# Minibinder substitutions against intraflagellar transport protein 25 homolog

Target, intraflagellar transport protein 25 homolog: MRAADWCLSAAGAALVMATSSDTEHPARNVADGSSDTFWTTTGMFPQEFIIGFPKRVTISKVGIQCYLVRSLRIERSVSKDPVDFKECVEKDLQHTEGQLQMEEFPLPDFQATYLRFIIKSAFDHFVSVHRVMAEGTAEDT

Starting binder: MSRKRKEEIGLAMLDFIRKEFREIKEEILKPMKEKLDPEDYKEFKEKLDKKIKEELRELMKELLR

The two are predicted to dock like this:
């Protein structure tokens, strides 16, 4: 079975939860496959959002395109509800002036029904997240 | 001009303006700390921080639209 990006709304991904909402830049913008749209935060850190997959998937790489994110944690869950999350990766990102942050994390294969993206801190009082990605294959359930 | 190039220009402008606002904020706050008692200074600083954050976030939305 060929690998696909399971964070796309077109692949059935759903934005289950986000701790901030901006009417013009909602969290679902991270899942439309476009870096031209973005979610932006409106409150204090940490801030987070959760993506749900339509079925259990096996993931080998996770990615994020963002701006001003300093400390990032990504978690996964295999539960039918968005609970019981376990760490995938935690990293302090660098900010280069005039550039989006383009991060990819090749990881040992893991199964997930949810991914949780936690922005623990930022280089300013807000961040934007333009796109997230999870490369993987669907498991027969 | 390509969409990626416009994005780079917008981010460069935003990063420049963020730095200028940080500097201006310090220039405003320094004399206010001397003039205000601690509680009034805290309130002033919080209001200033909130306004700057709101303006920078709106600028980002405009520059990256």
């Amino acid at each position: 079975m060929r690998a696909a990006d399971w964070c796309l709304s077109a692949a059935g991904a759903a934005l289950v939860m986000a701790t901030s909402s901006d009417t013009e830049h909602p969290a679902r913008n991270v899942a439309d496959g476009s870096s031209d749209t973005f979610w932006t935060t409106t409150g204090m850190f940490p801030q987070e959002f959760i993506i749900g997959f339509p079925k259990r998937v096996t993931i080998s790489k996770v990615g994020i395109q963002c701006y001003l994110v300093r400390s990032l944690r990504i978690e996964r869950s295999v539960s039918k509800d968005p609970v019981d999350f376990k760490e995938c990766v935690e990293k302090d990102l660098q900010h280069t002036e005039g550039q989006l942050q383009m991060e990819e994390f090749p990881l040992p294969d893991f199964q997930a029904t949810y991914l949780r993206f936690i922005i623990k801190s930022a280089f300013d009082h807000f961040v934007s997240v333009h796109r997230v990605m999870a490369e993987g294959t669907a498991e027969d359930t | 001009m390509s969409r990626k190039r416009k994005e780079e220009i917008g981010l460069a402008m935003l990063d420049f303006i963020r730095k200028e606002f940080r500097e201006i904020k310090e220039e405003i706050l320094k004399p206010m700390k001397e003039k205000l008692d601690p509680e009034d200074y805290k309130e002033f600083k919080e209001k200033l921080d909130k306004k700057i954050k709101e303006e920078l976030r709106e600028l980002m939305k405009e520059l990256l639209r």

All structures and binding changes described here are computed predictions, not laboratory measurements.

## Round 1: L11I/D15E

L11I/D15E yields a far looser predicted binder. In the starting design's first helix, L11 rests against target Y67 and G98–L100, while D15 hydrogen-bonds to target Y67, H95 and the G98 backbone. The variant cannot be placed reliably. A branched isoleucine or longer glutamate may spoil this close fit, but their effects are not separated.

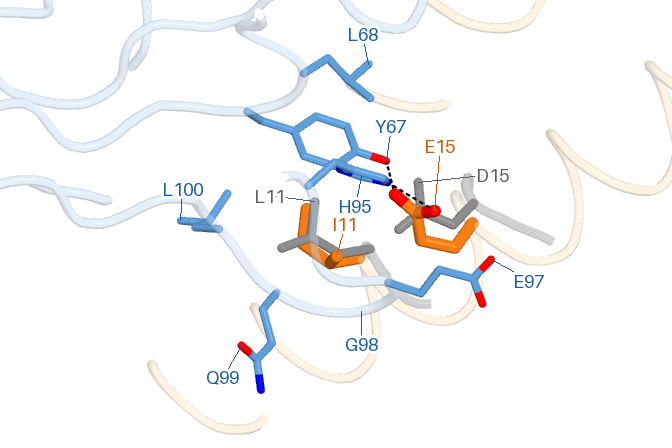
L11I/D15E near target Y67, H95 and G98–L100, with old side chains gray, new ones orange and target residues blue. Throughout, dashed lines are the polar contacts of just the one model drawn; some don't hold up in repeat predictions, and the text doesn't count them.

## Round 2: K53L/R57I

Judged against the current lead, still the starting design, K53L/R57I has a looser predicted hold. In the second helix, position 53 moves from target H125 to T42 and F126. Position 57 trades its salt bridge with target D22 and contact with F126 for contacts with H25, F38 and T40. The first helix also loses contacts, which may outweigh the new packing.

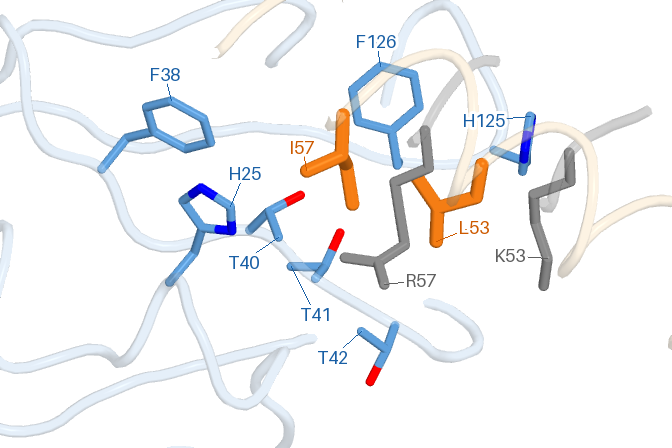
K53L/R57I near target H25, F38, T40, T42, H125 and F126.

## Round 3: K53R/R57I

For predicted binding, K53R/R57I is beneficial, and it becomes the current lead. Where lysine met only target H125, R53 also reaches T42, G43 and F126 and hydrogen-bonds to the T42 backbone. I57 lies against target T40 and F126. This variant differs from the previous one only at 53, so arginine suits that site better than leucine, perhaps because it can both pack and hydrogen-bond.

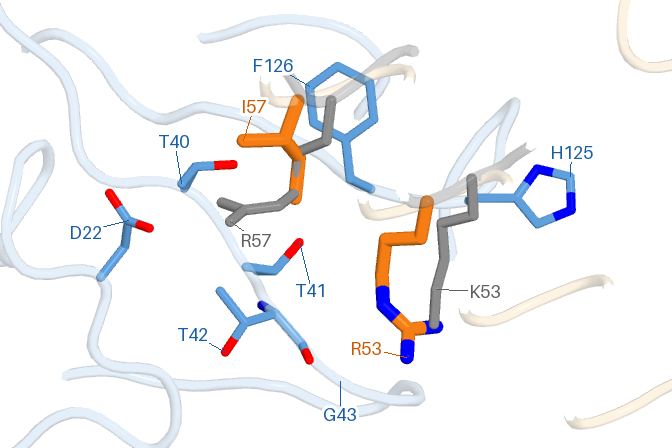
K53R/R57I near target T40–G43, H125 and F126.

## Round 4: G10A/I57R

When G10A/I57R is introduced, predicted binding is weakened. Binder position 10 has no stable target contact either way. R57 restores the salt bridge to target D22, but binder R53 loses its hydrogen bond to the target T42 backbone. The bridge is apparently not enough, though alanine could share the blame.

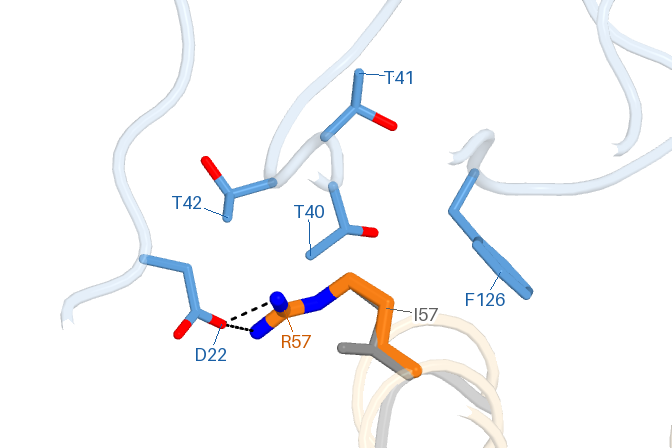
I57R near target D22, T40 and F126.

## Round 5: I57P/M60W

I57P/M60W greatly weakens modelled binding. P57 keeps isoleucine's contacts with target T40 and F126. W60 retains methionine's contacts with target F38, Y67 and F126, adds L100 and H130, and hydrogen-bonds to S128. Binder R53, however, loses its bond to target T42. Proline may distort the helix, or the bulky indole may displace it.

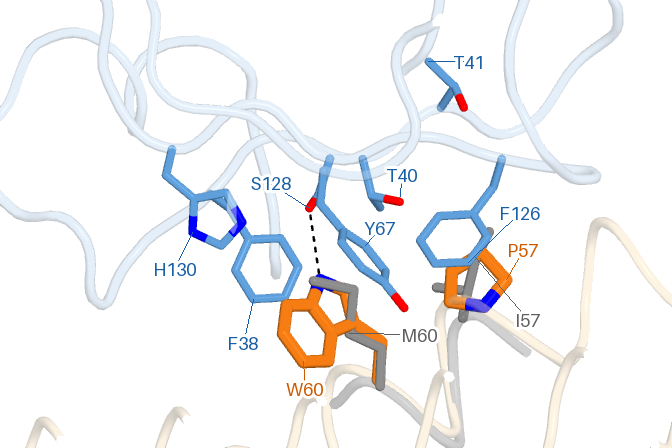
I57P/M60W near target F38, T40, Y67, F126, S128 and H130.

## Round 6: R53E

Computed for R53E: essentially unaltered binding, so the current lead stays. Glutamate loses target F126 but still contacts T42 and H125, and hydrogen-bonds to the backbone of G43 instead of T42. Tolerance of a charge reversal suggests that polar contact with this loop matters more than positive charge.

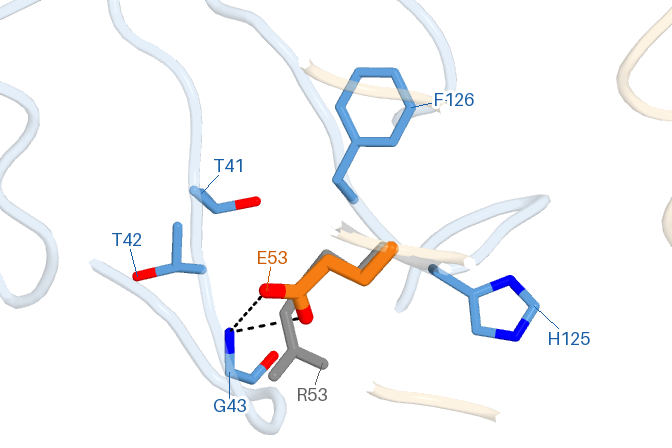
R53E near target T42, G43, H125 and F126.

## Round 7: L14F/D49Y

L14F/D49Y yields a much looser predicted binder. In the current lead, L14 touches target Y67, and D49, in the second helix, hydrogen-bonds to target H125. No dependable pose emerges for the variant. Either aromatic ring could crowd the interface, and tyrosine also removes a carboxylate partner for the histidine.

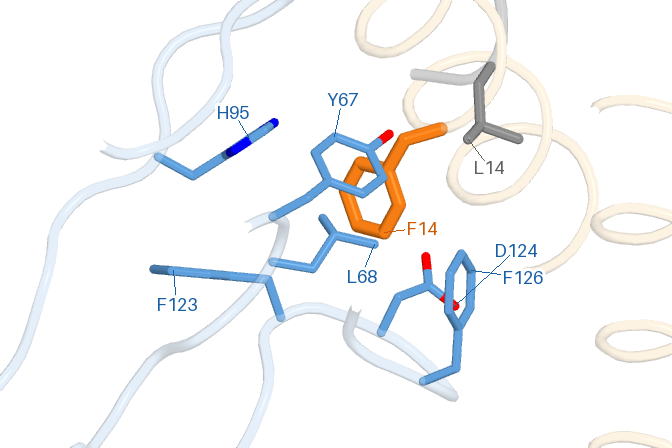
L14F near target Y67, L68 and F126, with the variant laid onto the earlier design's pose.

## Round 8: R53M

The R53M variant's predicted hold is looser than the current lead's. Methionine stays against target T42 and F126 but loses G43, H125 and the backbone hydrogen bond. Like leucine, it has no strongly hydrogen-bonding tip, which may explain why it fares worse than arginine or glutamate.

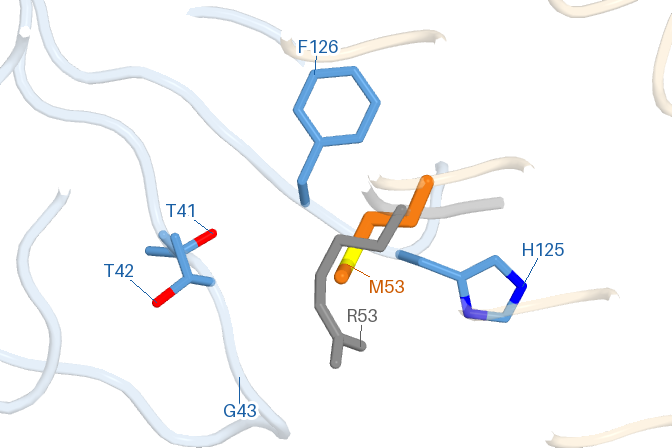
R53M near target T42, G43, H125 and F126.

## Round 9: I57V

I57V is beneficial for predicted binding and joins R53 in the current lead. Valine keeps target F126 and exchanges T40 for H25 and F38, while binder M60 reaches target H130. The smaller side chain may let the second helix settle better. The first helix loses some contacts, so the explanation is incomplete.

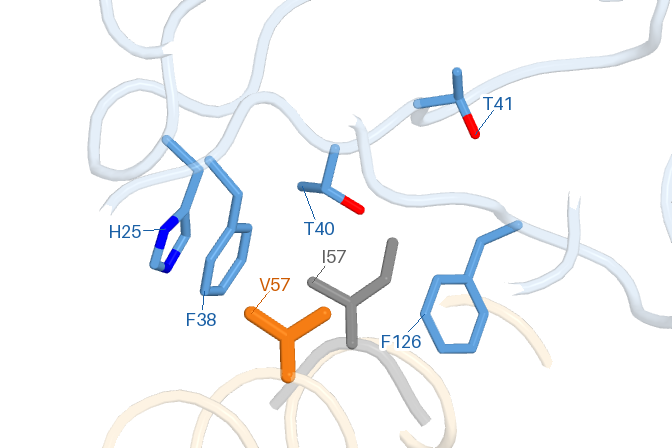
I57V near target H25, F38, T40 and F126.

## Round 10: E7R/E8N

With E7R/E8N introduced, predicted binding is greatly improved, and both substitutions are carried forward. E7 had no persistent contact in the current lead, whereas R7 forms a salt bridge with target D36 and lies against L100. Position 8 only grazes the target near G98, before and after. Binder L11 and D15 also regain packing against target Y67. Replacing an acid with a base near D36 is the likeliest cause, though neither substitution is tested alone.

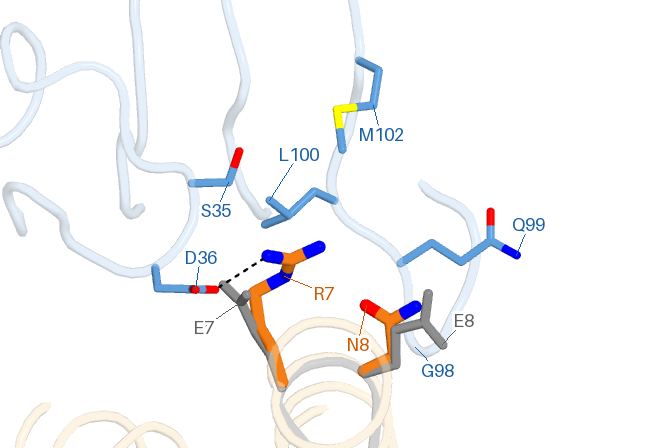
E7R/E8N near target D36 and G98–L100, with the old binder laid onto the new pose.

## Round 11: K25E/D49Q

K25E/D49Q leaves predicted binding about unchanged and is not kept. In the current lead, binder K25 and D49, from opposite helices, both touch and hydrogen-bond to target H125. E25 retains only the hydrogen bond and Q49 only the packing. Histidine can donate or accept hydrogen bonds, which may let it accommodate either charge at 25.

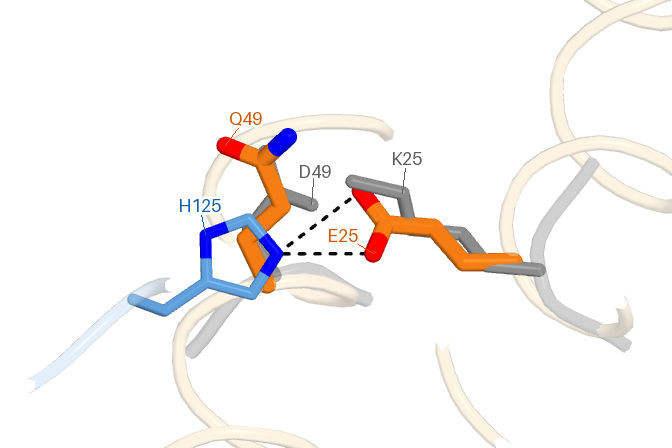
K25E/D49Q near target H125.

## Round 12: K19E/K25R

Computed for K19E/K25R: weaker binding. Binder K19 forms a salt bridge with target E97, whereas E19 carries the same charge as that residue and makes no lasting contact. R25 only brushes target H125, without lysine's hydrogen bond. Either loss could account for the result.

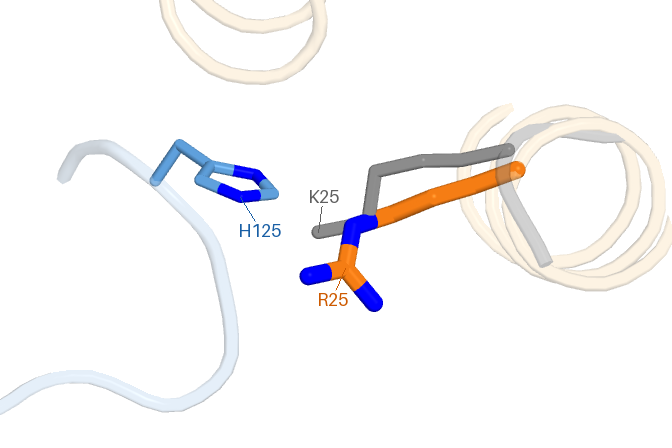
K25R near target H125.

## Round 13: L14W/R53Q

L14W/R53Q yields a far looser predicted binder. W14 adds target L68 to leucine's contacts with Y67 and F126. Q53 leaves target T42, G43 and H125, touching F126 and hydrogen-bonding to the T41 backbone instead. Binder K25 and D49 lose their side-chain bonds to target H125. Tryptophan may push the helices out of position, but glutamine could contribute too.

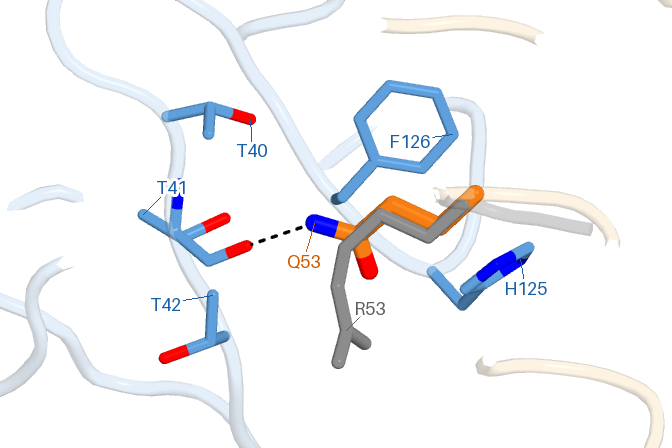
R53Q near target T41, T42, H125 and F126, with the old binder laid onto the new pose.

## Round 14: L11N/A12K

Against the current lead, L11N/A12K has a much looser predicted hold. N11 keeps target G98 and Q99 but loses Y67 and L100. K12 presses against target G98, which alanine only skimmed. A small polar residue probably cannot replace leucine between these hydrophobic side chains, though lysine may also crowd the loop.

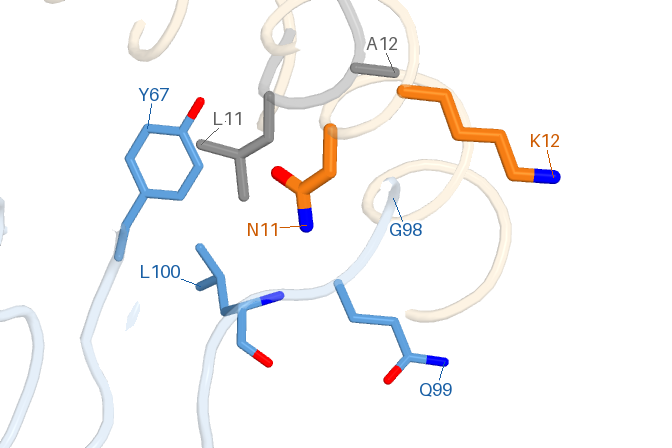
L11N/A12K near target Y67 and G98–L100.

## Round 15: D49Q

For predicted binding, D49Q is harmful. Glutamine still touches target H125 but lacks aspartate's hydrogen bond, and binder K25 stops packing against that histidine. The same substitution is neutral alongside K25E in round 11, suggesting that E25 compensates and that H125 favors a nearby carboxylate from either helix.

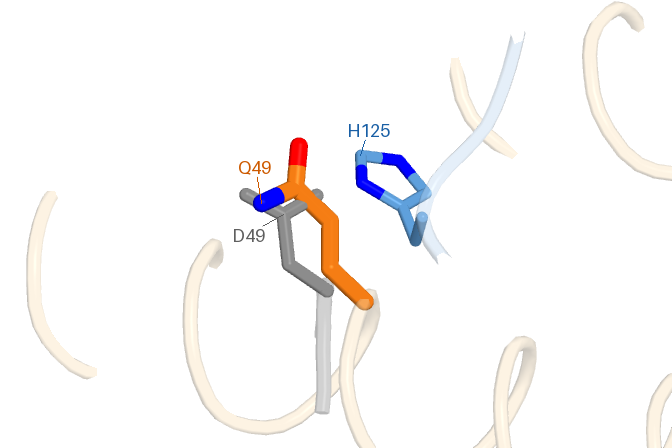
D49Q near target H125.

## Round 16: L11F/K25A

When L11F/K25A is introduced, predicted binding is weakened. F11 keeps target Y67, G98 and L100 but loses Q99, and A25 no longer reaches target H125. Binder R7 also loses its salt bridge to target D36, and binder D49 its side-chain bond to H125. With both ends of the interface disturbed, either substitution could be responsible.

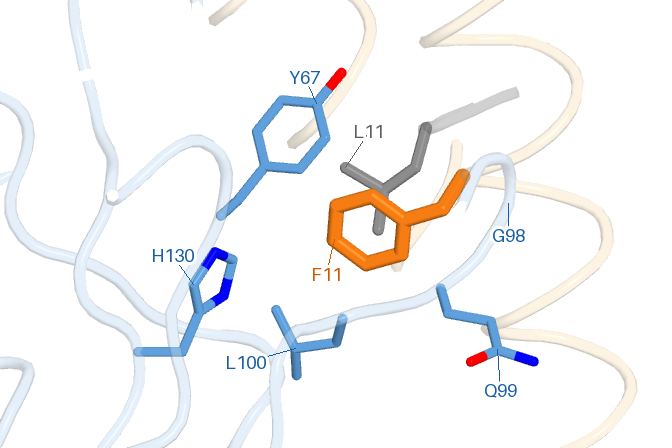
L11F near target Y67 and G98–L100.

## Final design

The best design is the round 10 lead. It carries E7R/E8N/K53R/R57V relative to the start, has a confidently modelled interface and is predicted to bind far better.

Final binder: MSRKRKRNIGLAMLDFIRKEFREIKEEILKPMKEKLDPEDYKEFKEKLDKKIREELVELMKELLR

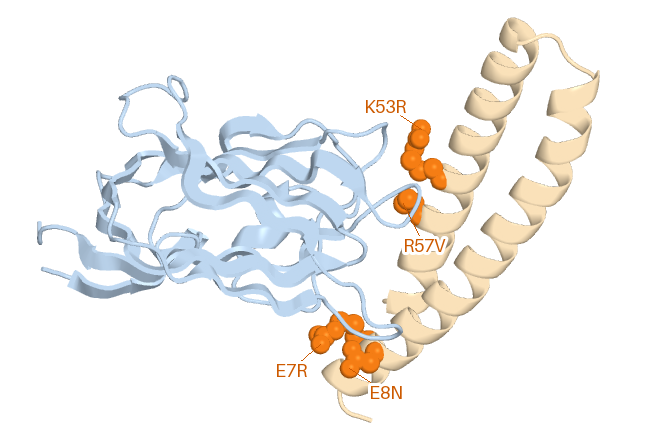
The whole final complex, with the target pale blue, the binder pale orange and side chains that differ from the start as orange spheres.

## What the predictions favor

The predictions favor moderately sized hydrophobic side chains at the center. Binder L11 and L14 cover target Y67, while L56, V57, M60 and L64 line the patch formed by target F126 and F38. Valine is preferred to isoleucine at 57. Beside L11, binder D15 supplies a short carboxylate for target Y67, H95 and the G98 backbone.

Around the edge, the favored design meets acids with bases: binder R3 and R7 pair with target D36, K19 with E97, R18 and R22 with D124, and K61 with D22 and E24. Most of these pairs are not probed individually. Target H125 appears to want hydrogen-bonding partners at binder 25 and 49, one of them acidic. Binder position 53 does best with arginine or glutamate against the target T42–G43 loop.

The clearest things to avoid are leucine or methionine at 53 and losing the carboxylate near target H125. Variants with aromatics at binder 11, 14, 49 or 60, proline at 57, an acid at 19, or other replacements for L11 or D15 also have weaker predicted binding, although each carries a second substitution that may share responsibility.